# Antibody Fv design against a Hyphomicrobiales monooxygenase

The target was a monooxygenase from Hyphomicrobiales, possibly a single domain of the protein.

Target sequence: MTTLLQFDFAFDGPWGKDLEPACRELADDIAAQPGLIWKLWGENPVARRSSGVYLFETPEAAEAYIAKHTPRLAAFGVADPGLSRFTLNLPLSRATRAPL

Starting Fv: VH: QVQLTESGPGLVAPSQSLSITCTVSGFSLTSHGVHWVRQPPGKGLEWLVVIYTKGKKVYNSALKSRLSISKDNSKSQVFLKMNSLQTDDTAMYYCARRGWLDYWGQGTTLTVSS VL: DIELTQSPATLSVTPGDSVSLSCRASQSVLNFLHWYQQKSHESPRLLIKYTSTLESGIPSRFSGSGSGTDFTLSINSVETEDFGMYFCQQAVDWIYTFGGGTKLEIK

The two are predicted to dock like this:
Amino acid sequence: MTTLLQFDFAFDGPWGKDLEPACRELADDIAAQPGLIWKLWGENPVARRSSGVYLFETPEAAEAYIAKHTPRLAAFGVADPGLSRFTLNLPLSRATRAPL
Amino acid sequence: QVQLTESGPGLVAPSQSLSITCTVSGFSLTSHGVHWVRQPPGKGLEWLVVIYTKGKKVYNSALKSRLSISKDNSKSQVFLKMNSLQTDDTAMYYCARRGWLDYWGQGTTLTVSS
Amino acid sequence: DIELTQSPATLSVTPGDSVSLSCRASQSVLNFLHWYQQKSHESPRLLIKYTSTLESGIPSRFSGSGSGTDFTLSINSVETEDFGMYFCQQAVDWIYTFGGGTKLEIK
């Protein structure tokens, strides 16, 4: 079943273009993650929060990613991220033009 | 100003237990994790353990059975305990902040000797 | 655990020389590789985080490069205050590890 995964956490920066050098190789690795369809990188510098929203082909692929990614977030100083898992409602998501 | 300060017993007999304290200032233990690292005399650095902001703990694989870590957020203190000390546990013990260890304490020496 | 191998173990140089220190990981650590300096009788000091990001207050003669399994710390025109130990450390997984260190000493 297609799985929607969200990490959401307090984050002190850097933001935008200043984040890219520290995360470029991480982003490339995430792009190659088995079963990942896509990831959206979200940030709110005013609220000092960051988010990743992911679409995975299966819940097993999402769980493998969670196990791999949580220590990497801890290395960035994010030890206890908010984590939410959802089964994708595919018909409603398509009706609102979700990318796949 | 971020500061970490280690304090411990200095000298301990073999088979006894170690307790050392890391006292932090300039940041909250609810905002950053704290790591312990040791360095035997004339040797390299060995990562021991981390305690994260909400209490998750990760231990060095080889030492897991002998280590424990805890903290008191209101006192800004992190506590390391190591059981069954041997002479090769003689080292400088440091606490450090974050995943890239941006601030270190000055260290406290532990000598394990009869 | 991820093993980090530093080479050479000792590097003897004259002030003004430029040097490169190597760190090799047993498996990919992406760019989650940090460098520390430790002078005699001092605590380690963070020099470089995430392979190439210079920590605030560190002189620009220090630089880092590499990715994956092969990493280099470069010191352009070594100064007398640069002699000491250099350690790499990985943070890609839950259990962190340090390299064995490279001693930079005066020739």

Numbering is sequential along each chain. The target site comprised a helical stretch from Pro21 to Asp29, another from Thr70 to Phe76, and loop residues Ala79 and Asp80. All structures and outcomes here were computed predictions, not measurements.

A script chose the swaps, and each candidate was built on and compared with the best design so far, called the parent.

## 1. Heavy-chain 99 and light-chain 50

The variant with heavy-chain glycine 99 to alanine and light-chain tyrosine 50 to methionine was predicted to gain affinity. In CDR-H3, Gly99 had only grazed target Ala75, whereas alanine's methyl group rested against it. In CDR-L2, methionine kept contact with target Phe76 but gave up tyrosine's hydrogen bonds to the backbone of Ala75 and Phe76. Better nonpolar packing may have outweighed that loss. Both swaps were carried forward.

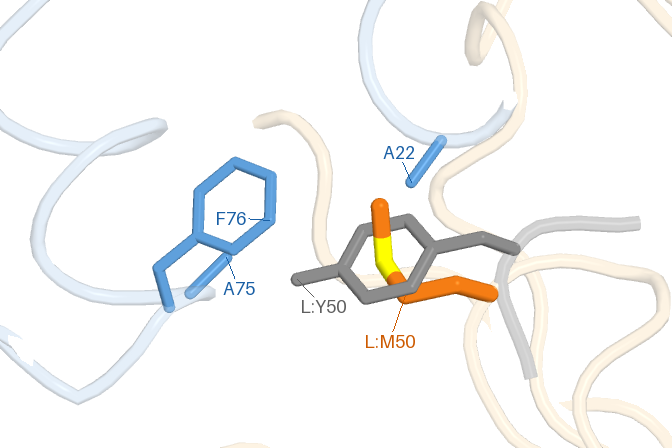
Light-chain tyrosine 50 to methionine near target Ala22, Ala75 and Phe76, with the old side chain gray, the new one orange and target residues blue. Dashes in these pictures mark polar contacts in a single prediction; the discussion ignores those that don't recur across predictions.

## 2. Heavy-chain 52 and light-chain 31

Carrying heavy-chain tyrosine 52 to valine and light-chain asparagine 31 to leucine, the Fv was predicted to bind far worse than the parent. Tyr52 in CDR-H2 had lain against target Ala74 and Ala79, and Asn31 in CDR-L1 had hydrogen-bonded to the backbone of target Ala22. Valine has less reach and leucine's side chain cannot hydrogen-bond, so either may have mattered. No reliable pose emerged, and the parent stayed.

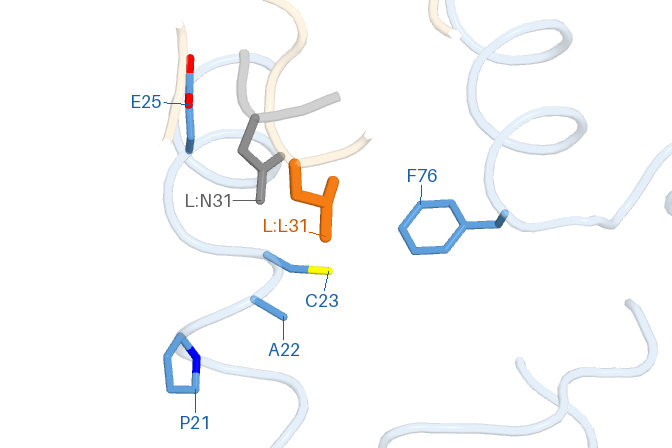
Light-chain asparagine 31 to leucine near target Ala22 and Glu25.

## 3. Light-chain 50 and 54

The model indicated that light-chain methionine 50 to tyrosine and leucine 54 to arginine left binding about unchanged. Tyrosine touched target Phe76, as methionine had, and regained the backbone hydrogen bond to Ala75. Neither residue at 54 made steady target contact. Elsewhere, heavy-chain Lys54 lost a salt bridge with target Asp80. Position 50 appeared to accept either side chain, and the parent was retained.

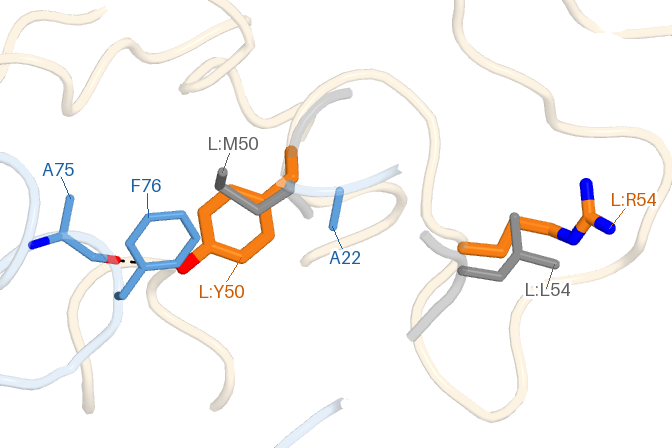
Light-chain methionine 50 to tyrosine and leucine 54 to arginine, with target Ala22, Ala75 and Phe76.

## 4. Light-chain 31 and 32

The variant with light-chain asparagine 31 to histidine and phenylalanine 32 to methionine was predicted to lose much affinity. Histidine touched and hydrogen-bonded to target Glu25, replacing the backbone bond to Ala22, while light-chain Leu30 lost contact with target Asp29. Methionine still met target Arg72, Ala75 and Phe76, but may have fitted them less well than a flat ring. Both swaps were dropped.

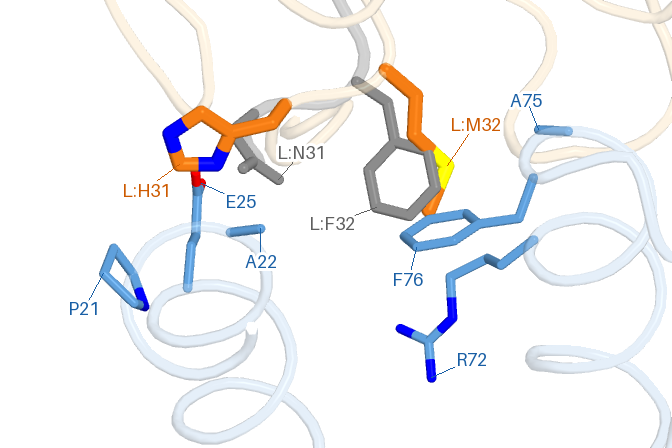
Light-chain asparagine 31 to histidine and phenylalanine 32 to methionine, with target Ala22, Glu25, Arg72 and Phe76.

## 5. Light-chain 91 and 96

With light-chain alanine 91 to leucine and tyrosine 96 to methionine, the Fv was expected to bind worse than the parent. In CDR-L3, Ala91 had brushed target Pro71 and Ala75, but leucine brushed only Ala75. Methionine lost tyrosine's faint contact with Ala75. Such marginal contacts did not fully explain the decline. The parent stayed.

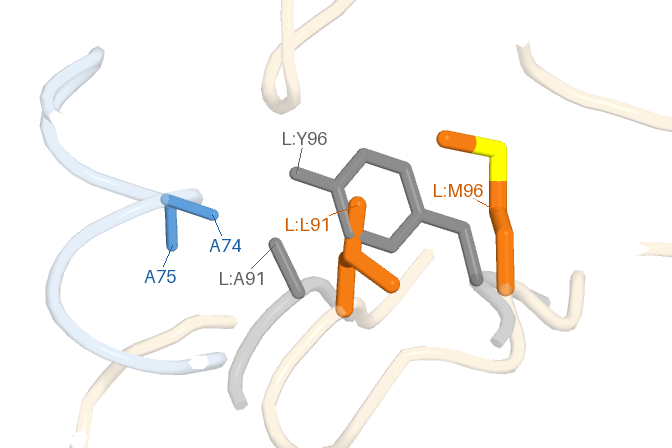
Light-chain alanine 91 to leucine and tyrosine 96 to methionine near target Ala74 and Ala75.

## 6. Light-chain 31 and 94

In the model, light-chain asparagine 31 to isoleucine and tryptophan 94 to glycine greatly weakened the interface. The candidate could not be placed with confidence and was discarded. Isoleucine could not supply the hydrogen bond to target Ala22, and glycine removed the broad CDR-L3 ring that had covered target Thr70, Pro71 and Ala74. Either loss could have been responsible.

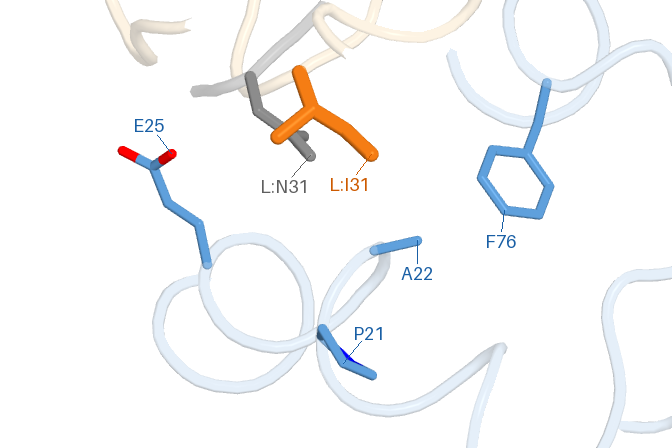
Light-chain asparagine 31 to isoleucine near target Ala22 and Glu25.

## 7. Heavy-chain 99 and light-chain 92

The variant with heavy-chain alanine 99 to leucine and light-chain valine 92 to leucine was predicted to lose much affinity. Ala99 had sat against target Ala75, and Val92 in CDR-L3 against target Arg72. Both swaps stayed nonpolar but added bulk, which may have crowded the helix. No dependable pose was found, and neither was kept.

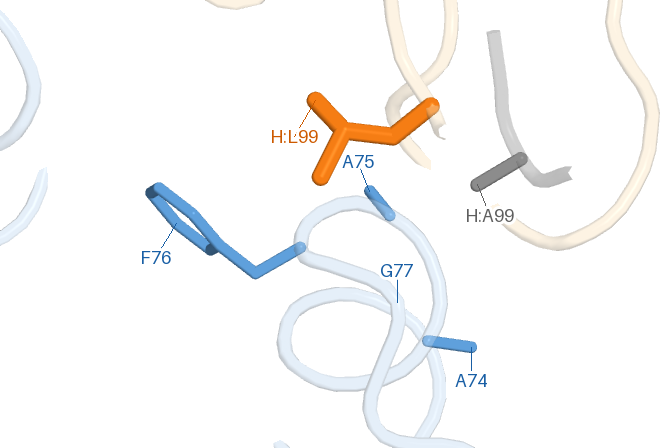
Heavy-chain alanine 99 to leucine near target Ala75 and Phe76.

## 8. Heavy-chain 52 and light-chain 93

Carrying heavy-chain tyrosine 52 to serine and light-chain aspartate 93 to glycine, the Fv was predicted to bind far worse. Its placement was uncertain. Serine was probably too small to cover target Ala74 and Ala79. Asp93 had only skimmed target Pro71, although glycine could also have loosened CDR-L3. The parent stayed.

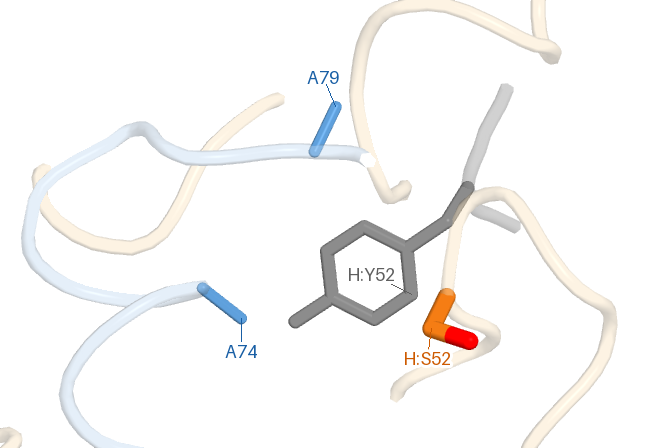
Heavy-chain tyrosine 52 to serine near target Ala74 and Ala79.

## 9. Heavy-chain 52 and light-chain 91

The model indicated that heavy-chain tyrosine 52 to valine and light-chain alanine 91 to arginine sharply weakened binding. The candidate had no credible pose and was dropped. Valine removed the ring from target Ala74 and Ala79, while arginine put a long, charged side chain where alanine had just reached nonpolar target Pro71 and Ala75, plausibly a poor match.

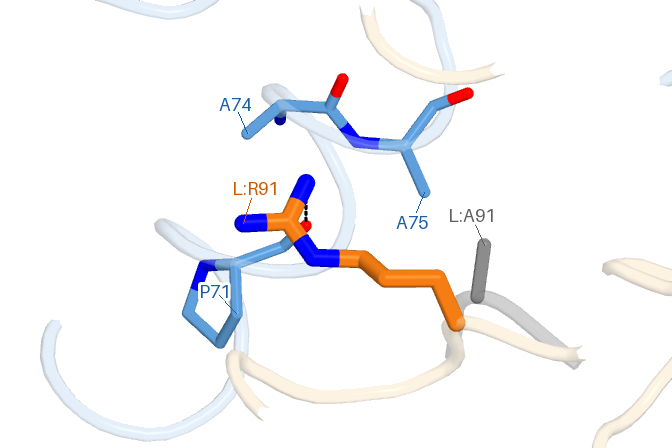
Light-chain alanine 91 to arginine near target Pro71, Ala74 and Ala75.

## 10. Heavy-chain 52 and light-chain 32

The variant with heavy-chain tyrosine 52 to isoleucine and light-chain phenylalanine 32 to isoleucine was expected to lose much affinity. The original rings had contacted target Ala74 and Ala79, and Arg72, Ala75 and Phe76, respectively. With branched side chains instead, no trustworthy pose emerged, suggesting that hydrophobicity alone was insufficient at one or both positions. The parent stayed.

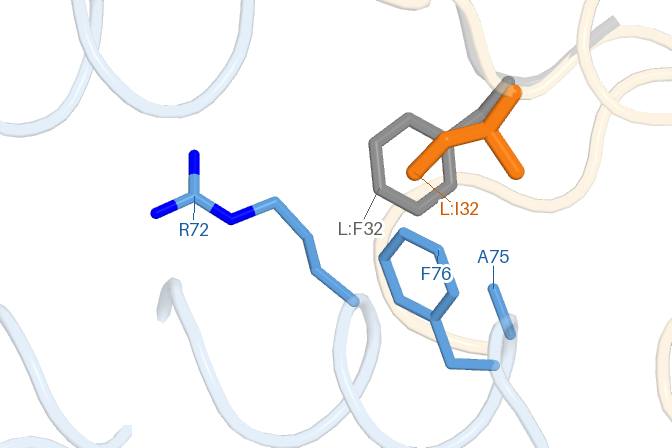
Light-chain phenylalanine 32 to isoleucine, laid onto the parent's pose, with target Arg72, Ala75 and Phe76.

## 11. Heavy-chain 52 and light-chain 31

With heavy-chain tyrosine 52 to asparagine and light-chain asparagine 31 to tryptophan, the Fv was predicted to bind far worse. A small amide probably suited target Ala74 and Ala79 poorly, and tryptophan may have been too bulky to reproduce the bond to target Ala22. The pose was unresolved, and both swaps were discarded.

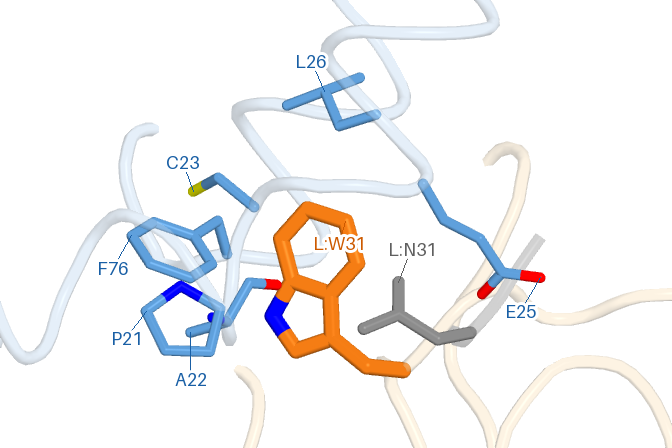
Light-chain asparagine 31 to tryptophan near target Ala22, Glu25 and Leu26.

## 12. Light-chain 30 and 31

In the model, light-chain leucine 30 to methionine and asparagine 31 to lysine greatly weakened the interface. Leu30 had rested on target Leu26 and Asp29, next to the bond between Asn31 and target Ala22. The longer, flexible replacements gave no reliable pose, even with acidic target Glu25 near the lysine, suggesting that fit mattered more than charge here. Neither was kept.

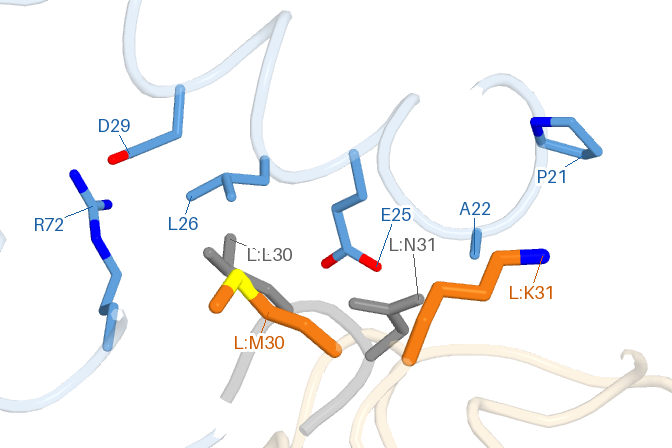
Light-chain leucine 30 to methionine and asparagine 31 to lysine, with target Ala22, Glu25, Leu26 and Asp29.

## 13. Heavy-chain 32 and 33

The variant with heavy-chain histidine 32 to lysine and glycine 33 to aspartate was predicted to gain affinity. Neither CDR-H1 position touched the target steadily before or after, so direct contacts did not explain the gain. A change in loop shape or longer-range electrostatics was possible. This candidate became the parent.

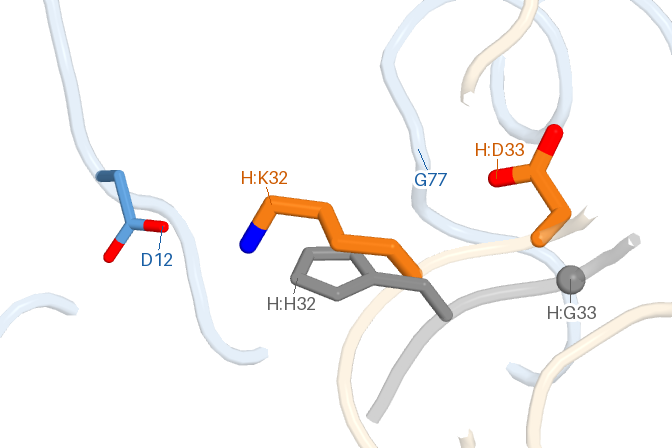
Heavy-chain histidine 32 to lysine and glycine 33 to aspartate, with target Asp12 and Gly77.

## 14. Heavy-chain 52 and 99

Carrying heavy-chain tyrosine 52 to phenylalanine and alanine 99 to proline, the Fv was predicted to bind worse than the parent. Phenylalanine kept the contacts with target Ala74 and Ala79, and proline kept that with Ala75. The cost may have come from the missing hydroxyl or from proline constraining CDR-H3. Both swaps were dropped.

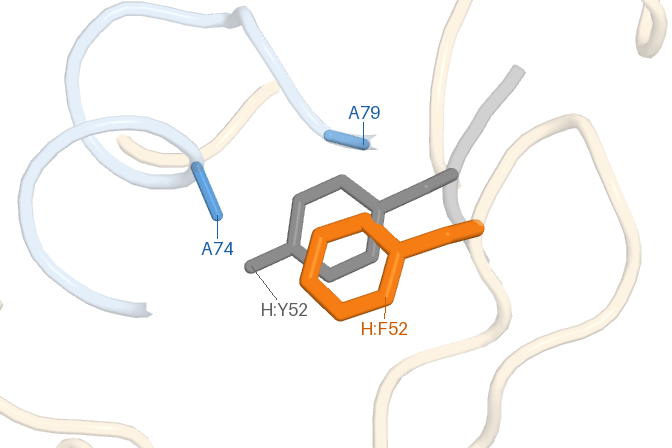
Heavy-chain tyrosine 52 to phenylalanine near target Ala74 and Ala79.

## 15. Light-chain 31 and 96

The model indicated that light-chain asparagine 31 to aspartate and tyrosine 96 to leucine sharply weakened binding. Asparagine had bonded to the backbone of target Ala22 and touched Glu25. Aspartate lay against target Ala22, Cys23 and Glu25 and bonded to the backbone of Arg24, Glu25 and Leu26. Leucine lost tyrosine's slight contact with target Ala75.

Elsewhere, heavy-chain Lys32 gained a salt bridge with target Asp12, heavy-chain Arg98 bonded to the backbone of target Phe76, and light-chain Leu30 reached target Glu25. These additions did not account for the decline, though a negative charge beside Glu25 may have been costly. The parent stayed.

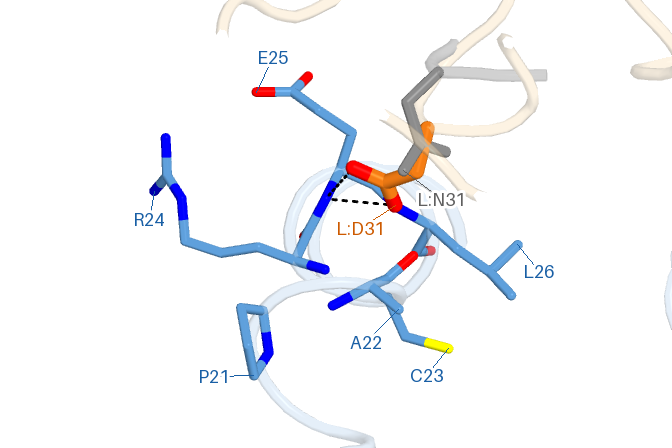
Light-chain asparagine 31 to aspartate near target Ala22, Arg24, Glu25 and Leu26.

## 16. Heavy-chain 33 and 52

The variant with heavy-chain aspartate 33 to lysine and tyrosine 52 to arginine was predicted to lose much affinity. Lysine reversed the charge at a position without steady target contact, and arginine replaced the ring on target Ala74 and Ala79 with a flexible, charged group that probably suited them poorly. No convincing pose emerged, and the parent stayed.

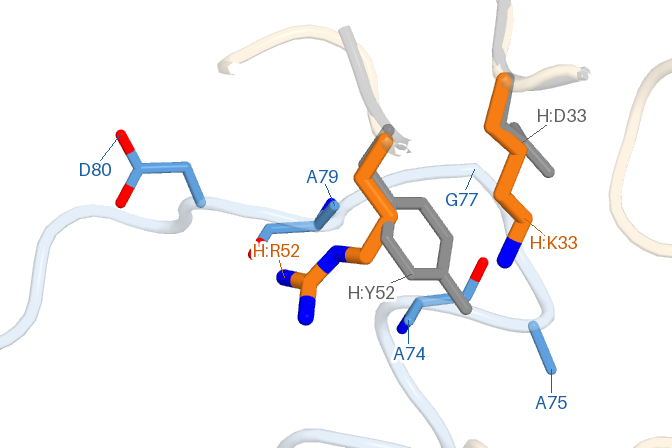
Heavy-chain aspartate 33 to lysine and tyrosine 52 to arginine, laid onto the parent's pose, with target Ala74, Ala79 and Asp80.

## Final design and target preferences

Candidate 13 was the best overall, with heavy-chain Lys32, Asp33 and Ala99 and light-chain Met50. It was predicted to bind far better than the starting Fv, with moderate confidence in the modelled interface.

Final Fv: VH: QVQLTESGPGLVAPSQSLSITCTVSGFSLTSKDVHWVRQPPGKGLEWLVVIYTKGKKVYNSALKSRLSISKDNSKSQVFLKMNSLQTDDTAMYYCARRAWLDYWGQGTTLTVSS VL: DIELTQSPATLSVTPGDSVSLSCRASQSVLNFLHWYQQKSHESPRLLIKMTSTLESGIPSRFSGSGSGTDFTLSINSVETEDFGMYFCQQAVDWIYTFGGGTKLEIK

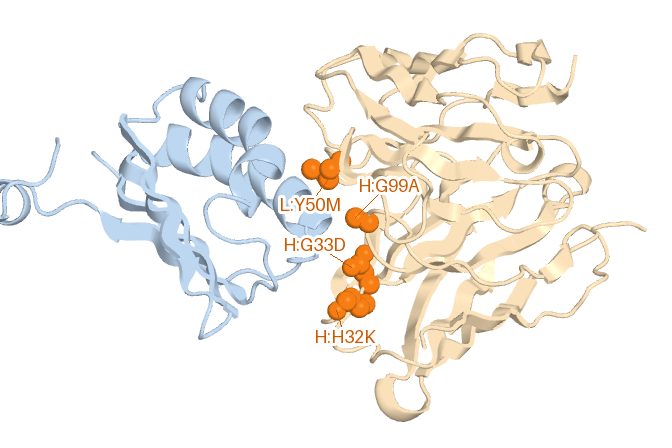
The final complex, with the target pale blue, the Fv pale orange and side chains that differ from the start as orange spheres.

Because swaps came in pairs, preferences at single positions remained inferences. The predictions favored aromatic cover along the target's Thr70 to Ala79 stretch: heavy-chain Tyr52 on Ala74 and Ala79, heavy-chain Trp100 on Phe76, light-chain Phe32 on Arg72, Ala75 and Phe76, and light-chain Trp94 on Thr70, Pro71 and Ala74. Compact nonpolar side chains suited heavy-chain 99 and light-chain 91 and 92, while methionine or tyrosine served at light-chain 50.

At the other helix, the predictions favored a small, neutral amide at light-chain 31, bonded to the backbone of target Ala22, with light-chain Leu30 against target Leu26 and Asp29. Heavy-chain Lys54 paired with target Asp80, and heavy-chain Lys32 and Asp33 were favored together without steady contact.

The predictions argued against replacing light-chain Asn31, removing the rings at heavy-chain 52 or light-chain 32 and 94, and adding bulk at the compact positions. Every candidate that replaced light-chain Asn31 or put a non-aromatic residue at heavy-chain 52 was predicted to bind far worse.